# Mutational analysis of a minibinder against UPF0235 protein E3J72_14100

The starting design is a helical minibinder of 70 residues that rests its second and third helices against UPF0235 protein E3J72_14100 from a Planctomycetota bacterium. The target sequence may represent one domain of that protein.

Target: MLEIRDSGRGIIIPVRATPGARRNAVLGLHGGRLKISVCAAPEGGKANKAVAGVLAKALRVRRSQVKLVTGETNRNKTFRVTGLTRDEIEARLNSL

Starting design: SLDESGGISLAEFERIAREFMRANAHLGLDAEFFEDSRDVFLLNKREGYPIRSREELLAWLRGVAAWWTQ

The two are predicted to dock like this:
């Protein structure tokens, strides 16, 4: 079960970033987190940008609606999404 | 061994990944490393990007392991 929460300033989505992918993608759910696989190396912020892009595409929102909140250098990250309700996020992620 | 796609089988992946973890115990590679690597290995294979040799797999695992050392 994805452990999302309403922060009052958007919906917080817990993510687990996973390396080694040939294409950036949503892998599924694990341990209450959305697993997102990425091609990028761990340094330089490129992984965070790739994860945000995958999340925005999966939710069909603009990149500006997705912001990293915690875990800049951690595989376990949280992102804030604006412009969707909790139910809309759950529905869109469940349809993947 | 190789499967129908010409890539390393899941069984061979698991054997080699466990060997890699033992050989690199100092890196703090844990159950999450194994599970995440397996998931991505399978995803790549399904998408037409199998790993085709032990040497390629070891290089790939080193790249993944870099995320555990930072």
């Amino acid at each position: 079960m994805l452990e999302i929460r309403d922060s009052g300033r958007g919906i917080i989505i817990p993510v687990r970033a996973t390396p080694g992918a040939r294409r950036n993608a949503v892998l599924g759910l694990h341990g209450g987190r959305l697993k997102i696989s990425v091609c990028a190396a761990p340094e330089g912020g490129k992984a965070n940008k790739a994860v945000a892009g995958v999340l925005a595409k999966a939710l069909r929102v603009r990149r500006s609606q997705v912001k990293l909140v915690t875990g800049e250098t951690n595989r376990n990250k949280t992102f804030r999404v604006t412009g969707l309700t909790r139910d809309e996020i759950e529905a869109r992620l469940n349809s993947l | 061994s190789l499967d129908e796609s010409g890539g390393i089988s899941l069984a061979e992946f698991e054997r080699i990944a466990r060997e890699f973890m033992r050989a690199n115990a100092h890196l703090g590679l844990d159950a999450e490393f194994f599970e995440d690597s397996r998931d991505v290995f399978l995803l790549n294979k399904r998408e037409g990007y199998p790993i085709r040799s032990r040497e390629e797999l070891l290089a790939w695992l080193r790249g993944v392991a870099a995320w555990w050392t930072q």

Helix 2 of the binder presents a row of acids to the target's basic residues: E32 pairs with R16 and R75, D36 with R16 and K35, D39 with K35, and E47 with R23. Among these acids, V40 lies against the target's T18, G20 and A21, L43 touches its L27, and N44 hydrogen-bonds to its backbone at G20 and R22. Y49, in the following binder loop, leans on target R22. From helix 3, W60 hydrogen-bonds to the backbone of target G20, while V64, W67 and W68 gather around target P19.

All structures are computed rather than measured, as is the effect of each mutation, which is judged from the modelled interface. Each round mutates the incumbent, the best design so far, and is compared with it.

Round 1. L43Q/W67F is predicted to destabilize the complex severely. Q43 still touches target L27, though with a polar side chain. F67 keeps much of the tryptophan's seat, including target P19, P42 and A47, but loses V38 and the backbone hydrogen bond to R75. The smaller ring may fill this site less well, although the glutamine could share the blame.

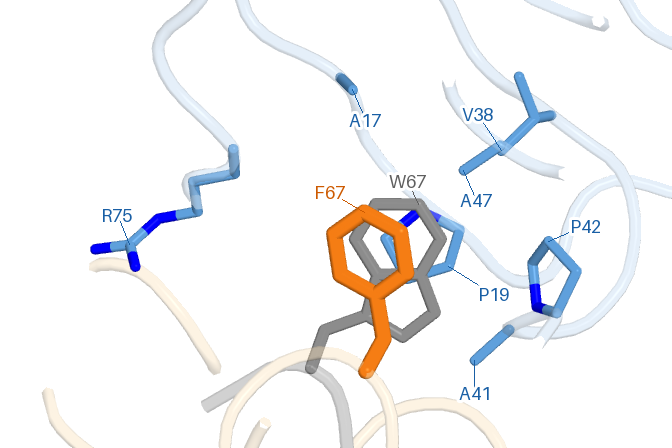
W67F beside target A17, P19, V38, P42, A47 and R75, with the old side chain gray, the new one orange and target residues blue. Dashes in these pictures mark polar contacts in a single prediction; the discussion ignores those that don't recur across predictions.

Round 2. With V64G/W67I, computed binding falls sharply. The variant has no reliable placement on the target, so its contacts cannot be read. Glycine removes the side chain that met target P19, and isoleucine cannot span the surface that the indole covered, so the pair probably hollows out the nonpolar face of helix 3.

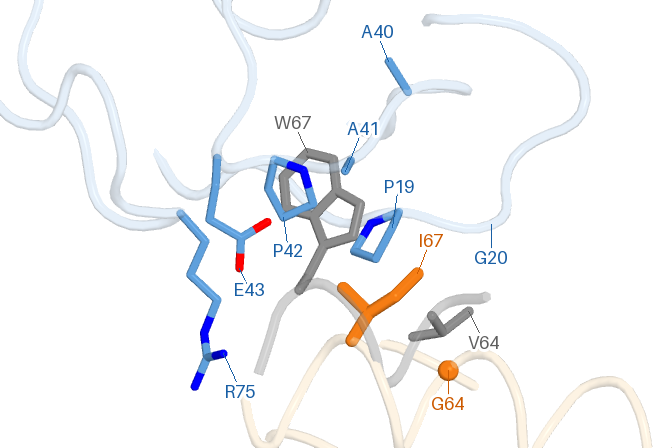
W67I and V64G with target P19, G20, A41, P42 and R75.

Round 3. D36L/L43V is expected to be a much weaker binder, and how it would sit is uncertain. Leucine cannot form the salt bridges that D36 makes with target R16 and K35, and valine has less reach toward target L27. Leaving two basic side chains without this partner is a plausible cost.

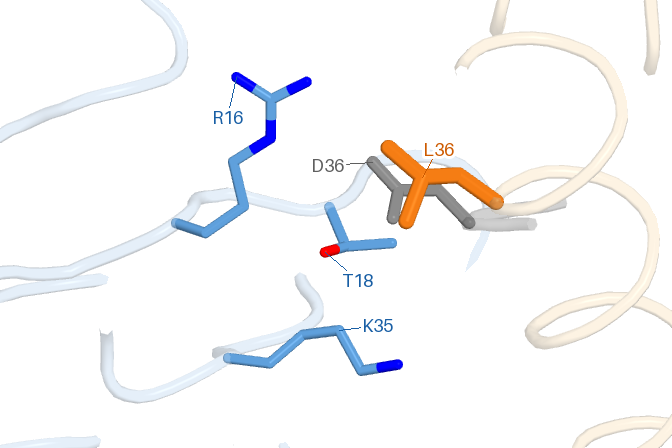
D36L near target R16, T18 and K35.

Round 4. Computed binding drops steeply for V64F/W68F. F64 still meets target P19, but F68 loses that proline and retains only R75. Elsewhere, binder V40 comes away from target T18, and W67 loses its backbone hydrogen bond to R75. Redistributing bulk around the proline appears to shift neighbouring contacts.

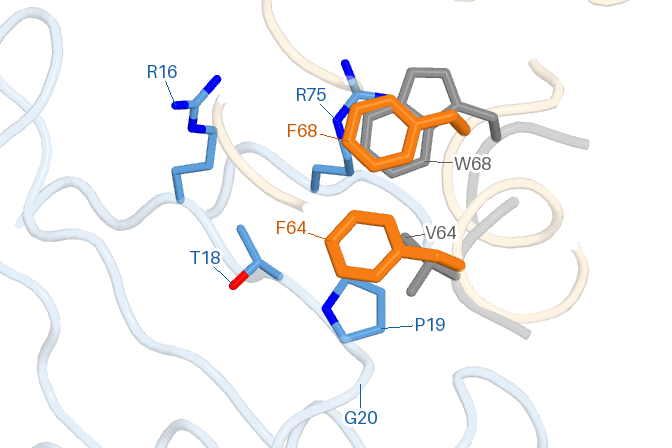
V64F and W68F with target T18, P19, G20 and R75.

Round 5. V40F/W67Y is predicted to destabilize the complex greatly, leaving no dependable binding arrangement. V40 lies close against the target's T18, G20 and A21, where a phenyl ring may not fit. Tyrosine at 67 remains aromatic but is narrower than tryptophan and brings a hydroxyl to a largely nonpolar site.

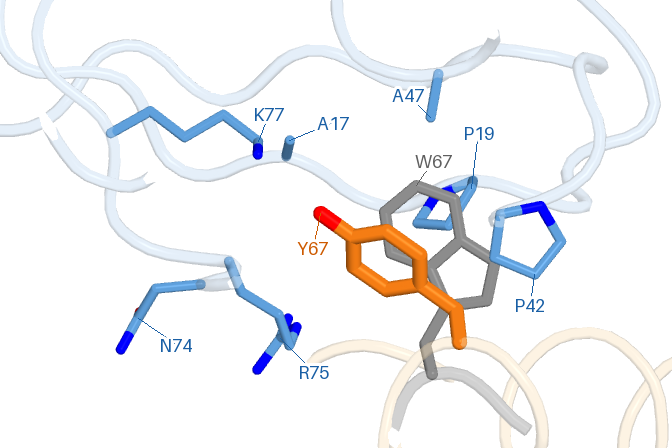
W67Y among target A17, P19, P42, A47 and R75.

Round 6. A far weaker binder is expected from D36Q/V64H. Its position on the target is unresolved, so only general chemistry offers a reason. Glutamine is polar but lacks the charge that pairs with target R16 and K35, while histidine sets a larger, polar ring where valine met target P19.

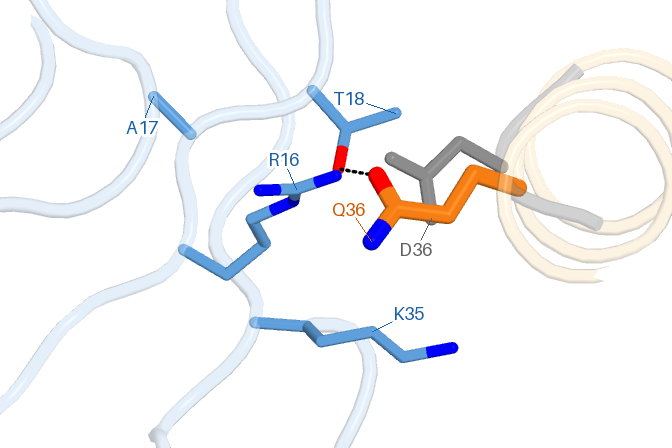
D36Q with target R16, T18 and K35.

Round 7. For V40Y/W68F, computed binding goes down by a wide margin, and no trustworthy pose emerges. A second aromatic residue at 40 fares like the first, consistent with limited room beside target G20. However, W68F also shrinks a ring that touched target P19 and R75, and the two effects cannot be separated.

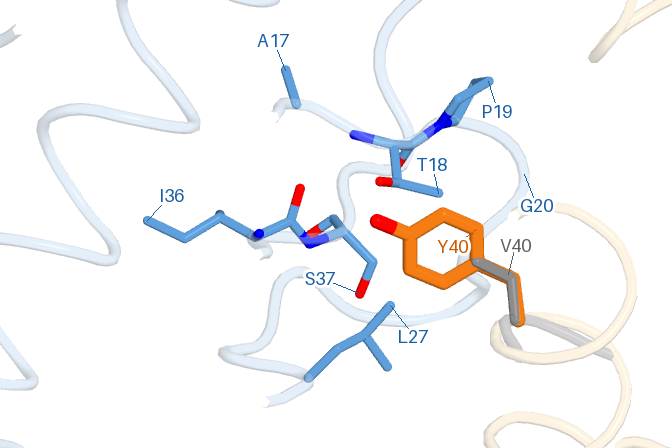
V40Y, laid onto the earlier design's pose, with target T18, P19, G20, L27 and S37.

Round 8. E32L/N44R is predicted to be strongly destabilizing, and the model cannot place it with confidence. Leucine gives up the charge that engaged target R16 and R75. Arginine replaces a compact amide, bonded to the target backbone at G20 and R22, with a long cation beside a loop that already carries two arginines.

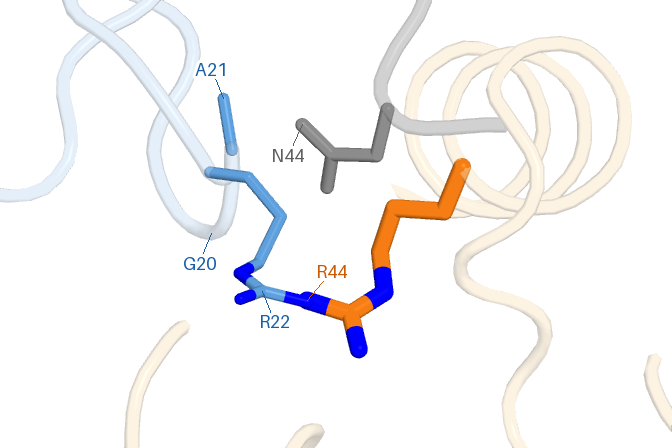
N44R beside target G20, A21 and R22.

Round 9. E32D/V64I is expected to be a weaker binder. The shorter D32 keeps its salt bridge with target R16 but no longer reaches R75. I64 still touches target P19, while binder W67 loses its backbone hydrogen bond to R75. These conservative mutations thus cost two links to one arginine, which may explain the decline.

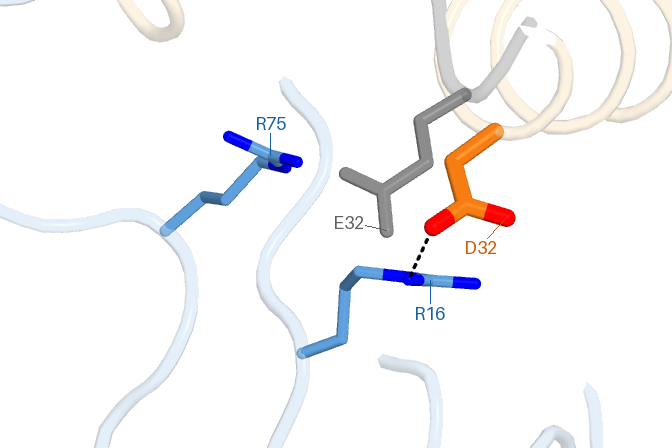
E32D with target R16 and R75.

Round 10. Computed binding goes down with E32K/Y49F. K32 still lies against target R16, but both salt bridges are gone and like charges now face each other. F49 keeps its contact with target R22 and adds R23, which makes the charge reversal the likelier cause.

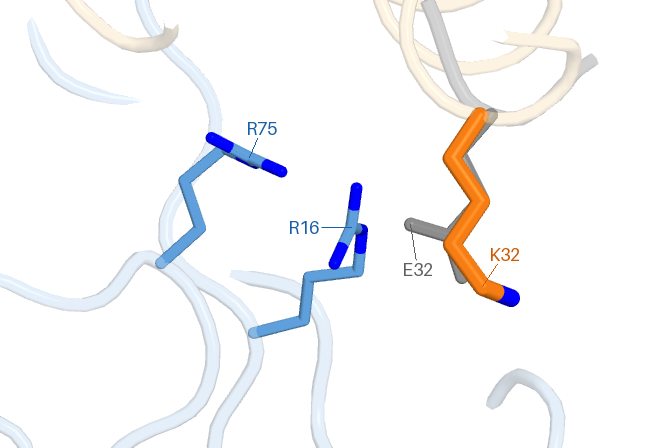
E32K with target R16 and R75.

Round 11. E47Q/A66V is predicted to stabilize the complex and becomes the incumbent. Q47 gives up the salt bridge with target R23 and only grazes R23 and A25. On helix 3, V66 rests on target P42, which alanine scarcely reached, although W67 loses target A41. Added nonpolar contact with the proline is a plausible source of the gain, and the salt bridge appears dispensable in this combination.

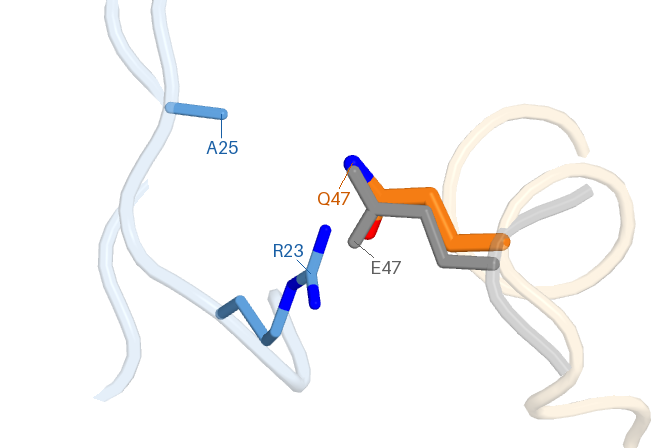
E47Q near target R23 and A25.

Round 12. With V40S/Q70I, computed binding goes up, and both mutations join E47Q/A66V in the new incumbent. S40 trades valine's contacts with target T18 and A21 for hydrogen bonds to the P19 backbone and to S37, while still touching G20. Binder L43 also gains target A25. At the binder's end, I70 meets target P42 as glutamine did, but with a wholly nonpolar side chain. Either mutation could contribute.

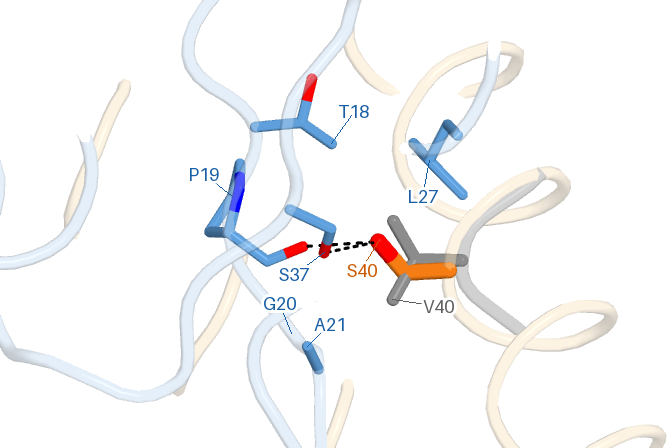
V40S with target T18, P19, G20, A21 and S37.

Round 13. N44D/W68F is expected to bind far more weakly than the incumbent. D44 hydrogen-bonds to the target backbone at A21 and R22 instead of G20 and R22, perhaps because a carboxylate cannot donate a hydrogen bond as the amide can. F68 keeps target P19 and R75, and binder W60 gains A21. However, S40 loses its bond to target S37 and I70 leaves P42, suggesting a disturbance that spreads across the interface.

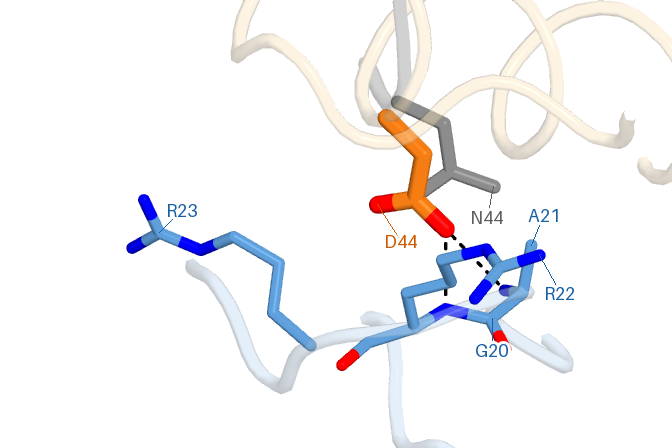
N44D beside target G20, A21, R22 and R23.

Round 14. Q47E/V66F is predicted to destabilize the complex markedly. E47 restores the salt bridge with target R23, F66 touches both P42 and E43, and W67 regains A41. Against these gains, binder S40 loses its bond to target S37, and L43 parts from A25 and L27. The bulky ring or the restored charge may pull helix 2 out of its seat.

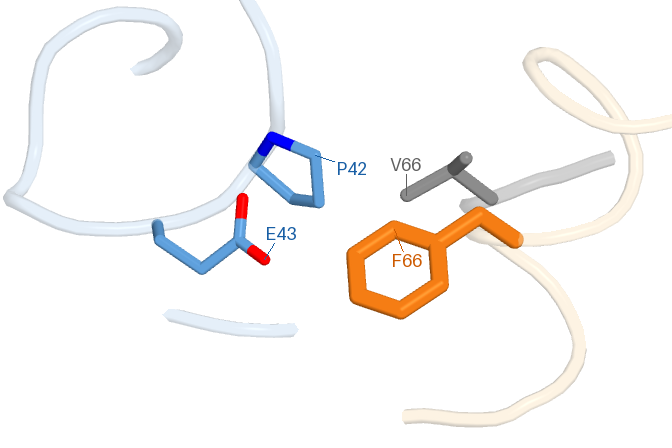
V66F with target P42 and E43.

Round 15. Computed binding declines for D39V/E56T. D39 pairs with target K35 and by now also rests on L27, whereas V39 loses the salt bridge and only brushes L27. Position 56, in helix 3, makes no lasting target contact with either residue. Binder S40 again loses target S37, and L43 loses A25 and L27. New contacts from D36 to target P19, W67 to A41 and I70 to T73 apparently do not compensate.

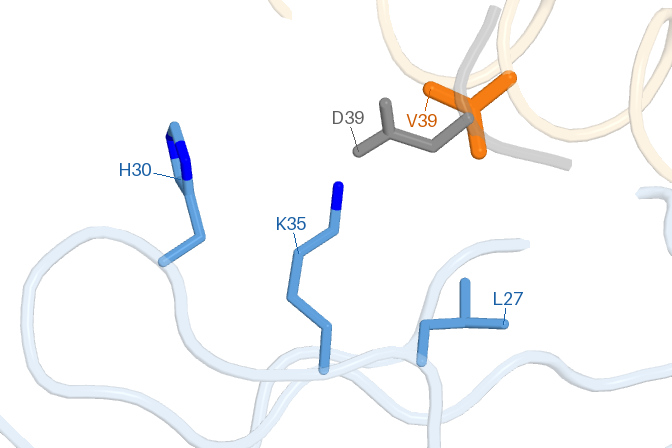
D39V with target L27, H30 and K35.

Round 16. S40V/V66A, which restores two starting residues, is expected to be a weaker binder. V40 returns to target T18, G20 and A21 without the serine's hydrogen bonds, and A66 hardly reaches P42. Because Q47 and I70 remain, the result supports a contribution from S40, V66 or both.

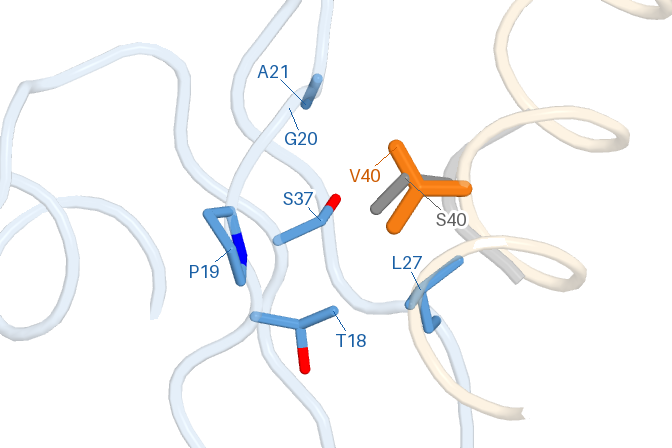
S40V with target T18, P19, G20, A21 and S37.

The best design overall is the incumbent from round 12, which carries V40S/E47Q/A66V/Q70I. It is expected to be a much stronger binder than the starting design, and its interface is modelled with confidence.

Final design: SLDESGGISLAEFERIAREFMRANAHLGLDAEFFEDSRDSFLLNKRQGYPIRSREELLAWLRGVAVWWTI

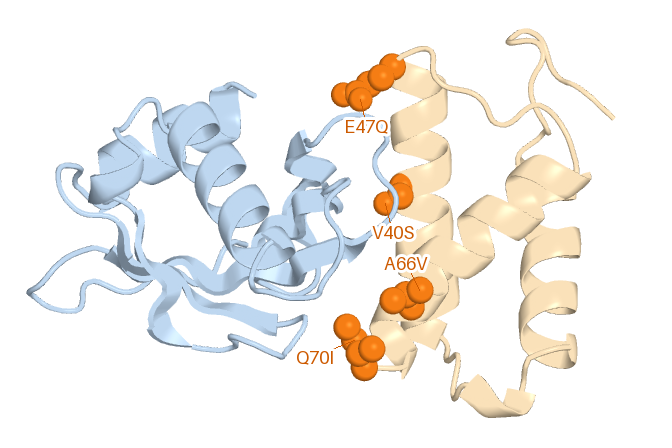
The final complex, with the target pale blue, the binder pale orange and the side chains that differ from the start as orange spheres.

Because every round pairs two mutations, the preferences at single positions remain inferences. On helix 3, the predictions favor a nonpolar cluster around the target's two prolines. Binder W67 lies between P19 and P42, V64 and W68 flank P19, and V66 and I70 cover P42. Every variant that replaces W67, W68 or V64 is predicted to bind more weakly, as is the one with phenylalanine at 66. W60, which is never varied, ties this helix to the backbone of target G20.

On helix 2, the predictions favor acids facing target R16, K35 and R75: glutamate at 32, long enough to reach both arginines, and aspartates at 36 and 39. Near target P19 to R22 they favor compact hydrogen-bonding residues, serine at 40 and asparagine at 44, with L43 against target A25 and L27. Neutral glutamine serves at 47, so not every possible salt bridge needs to be made. The changes to avoid are aromatic bulk at 40, a charge at 44, loss of the acids at 32, 36 and 39, and smaller side chains in place of W67 or W68.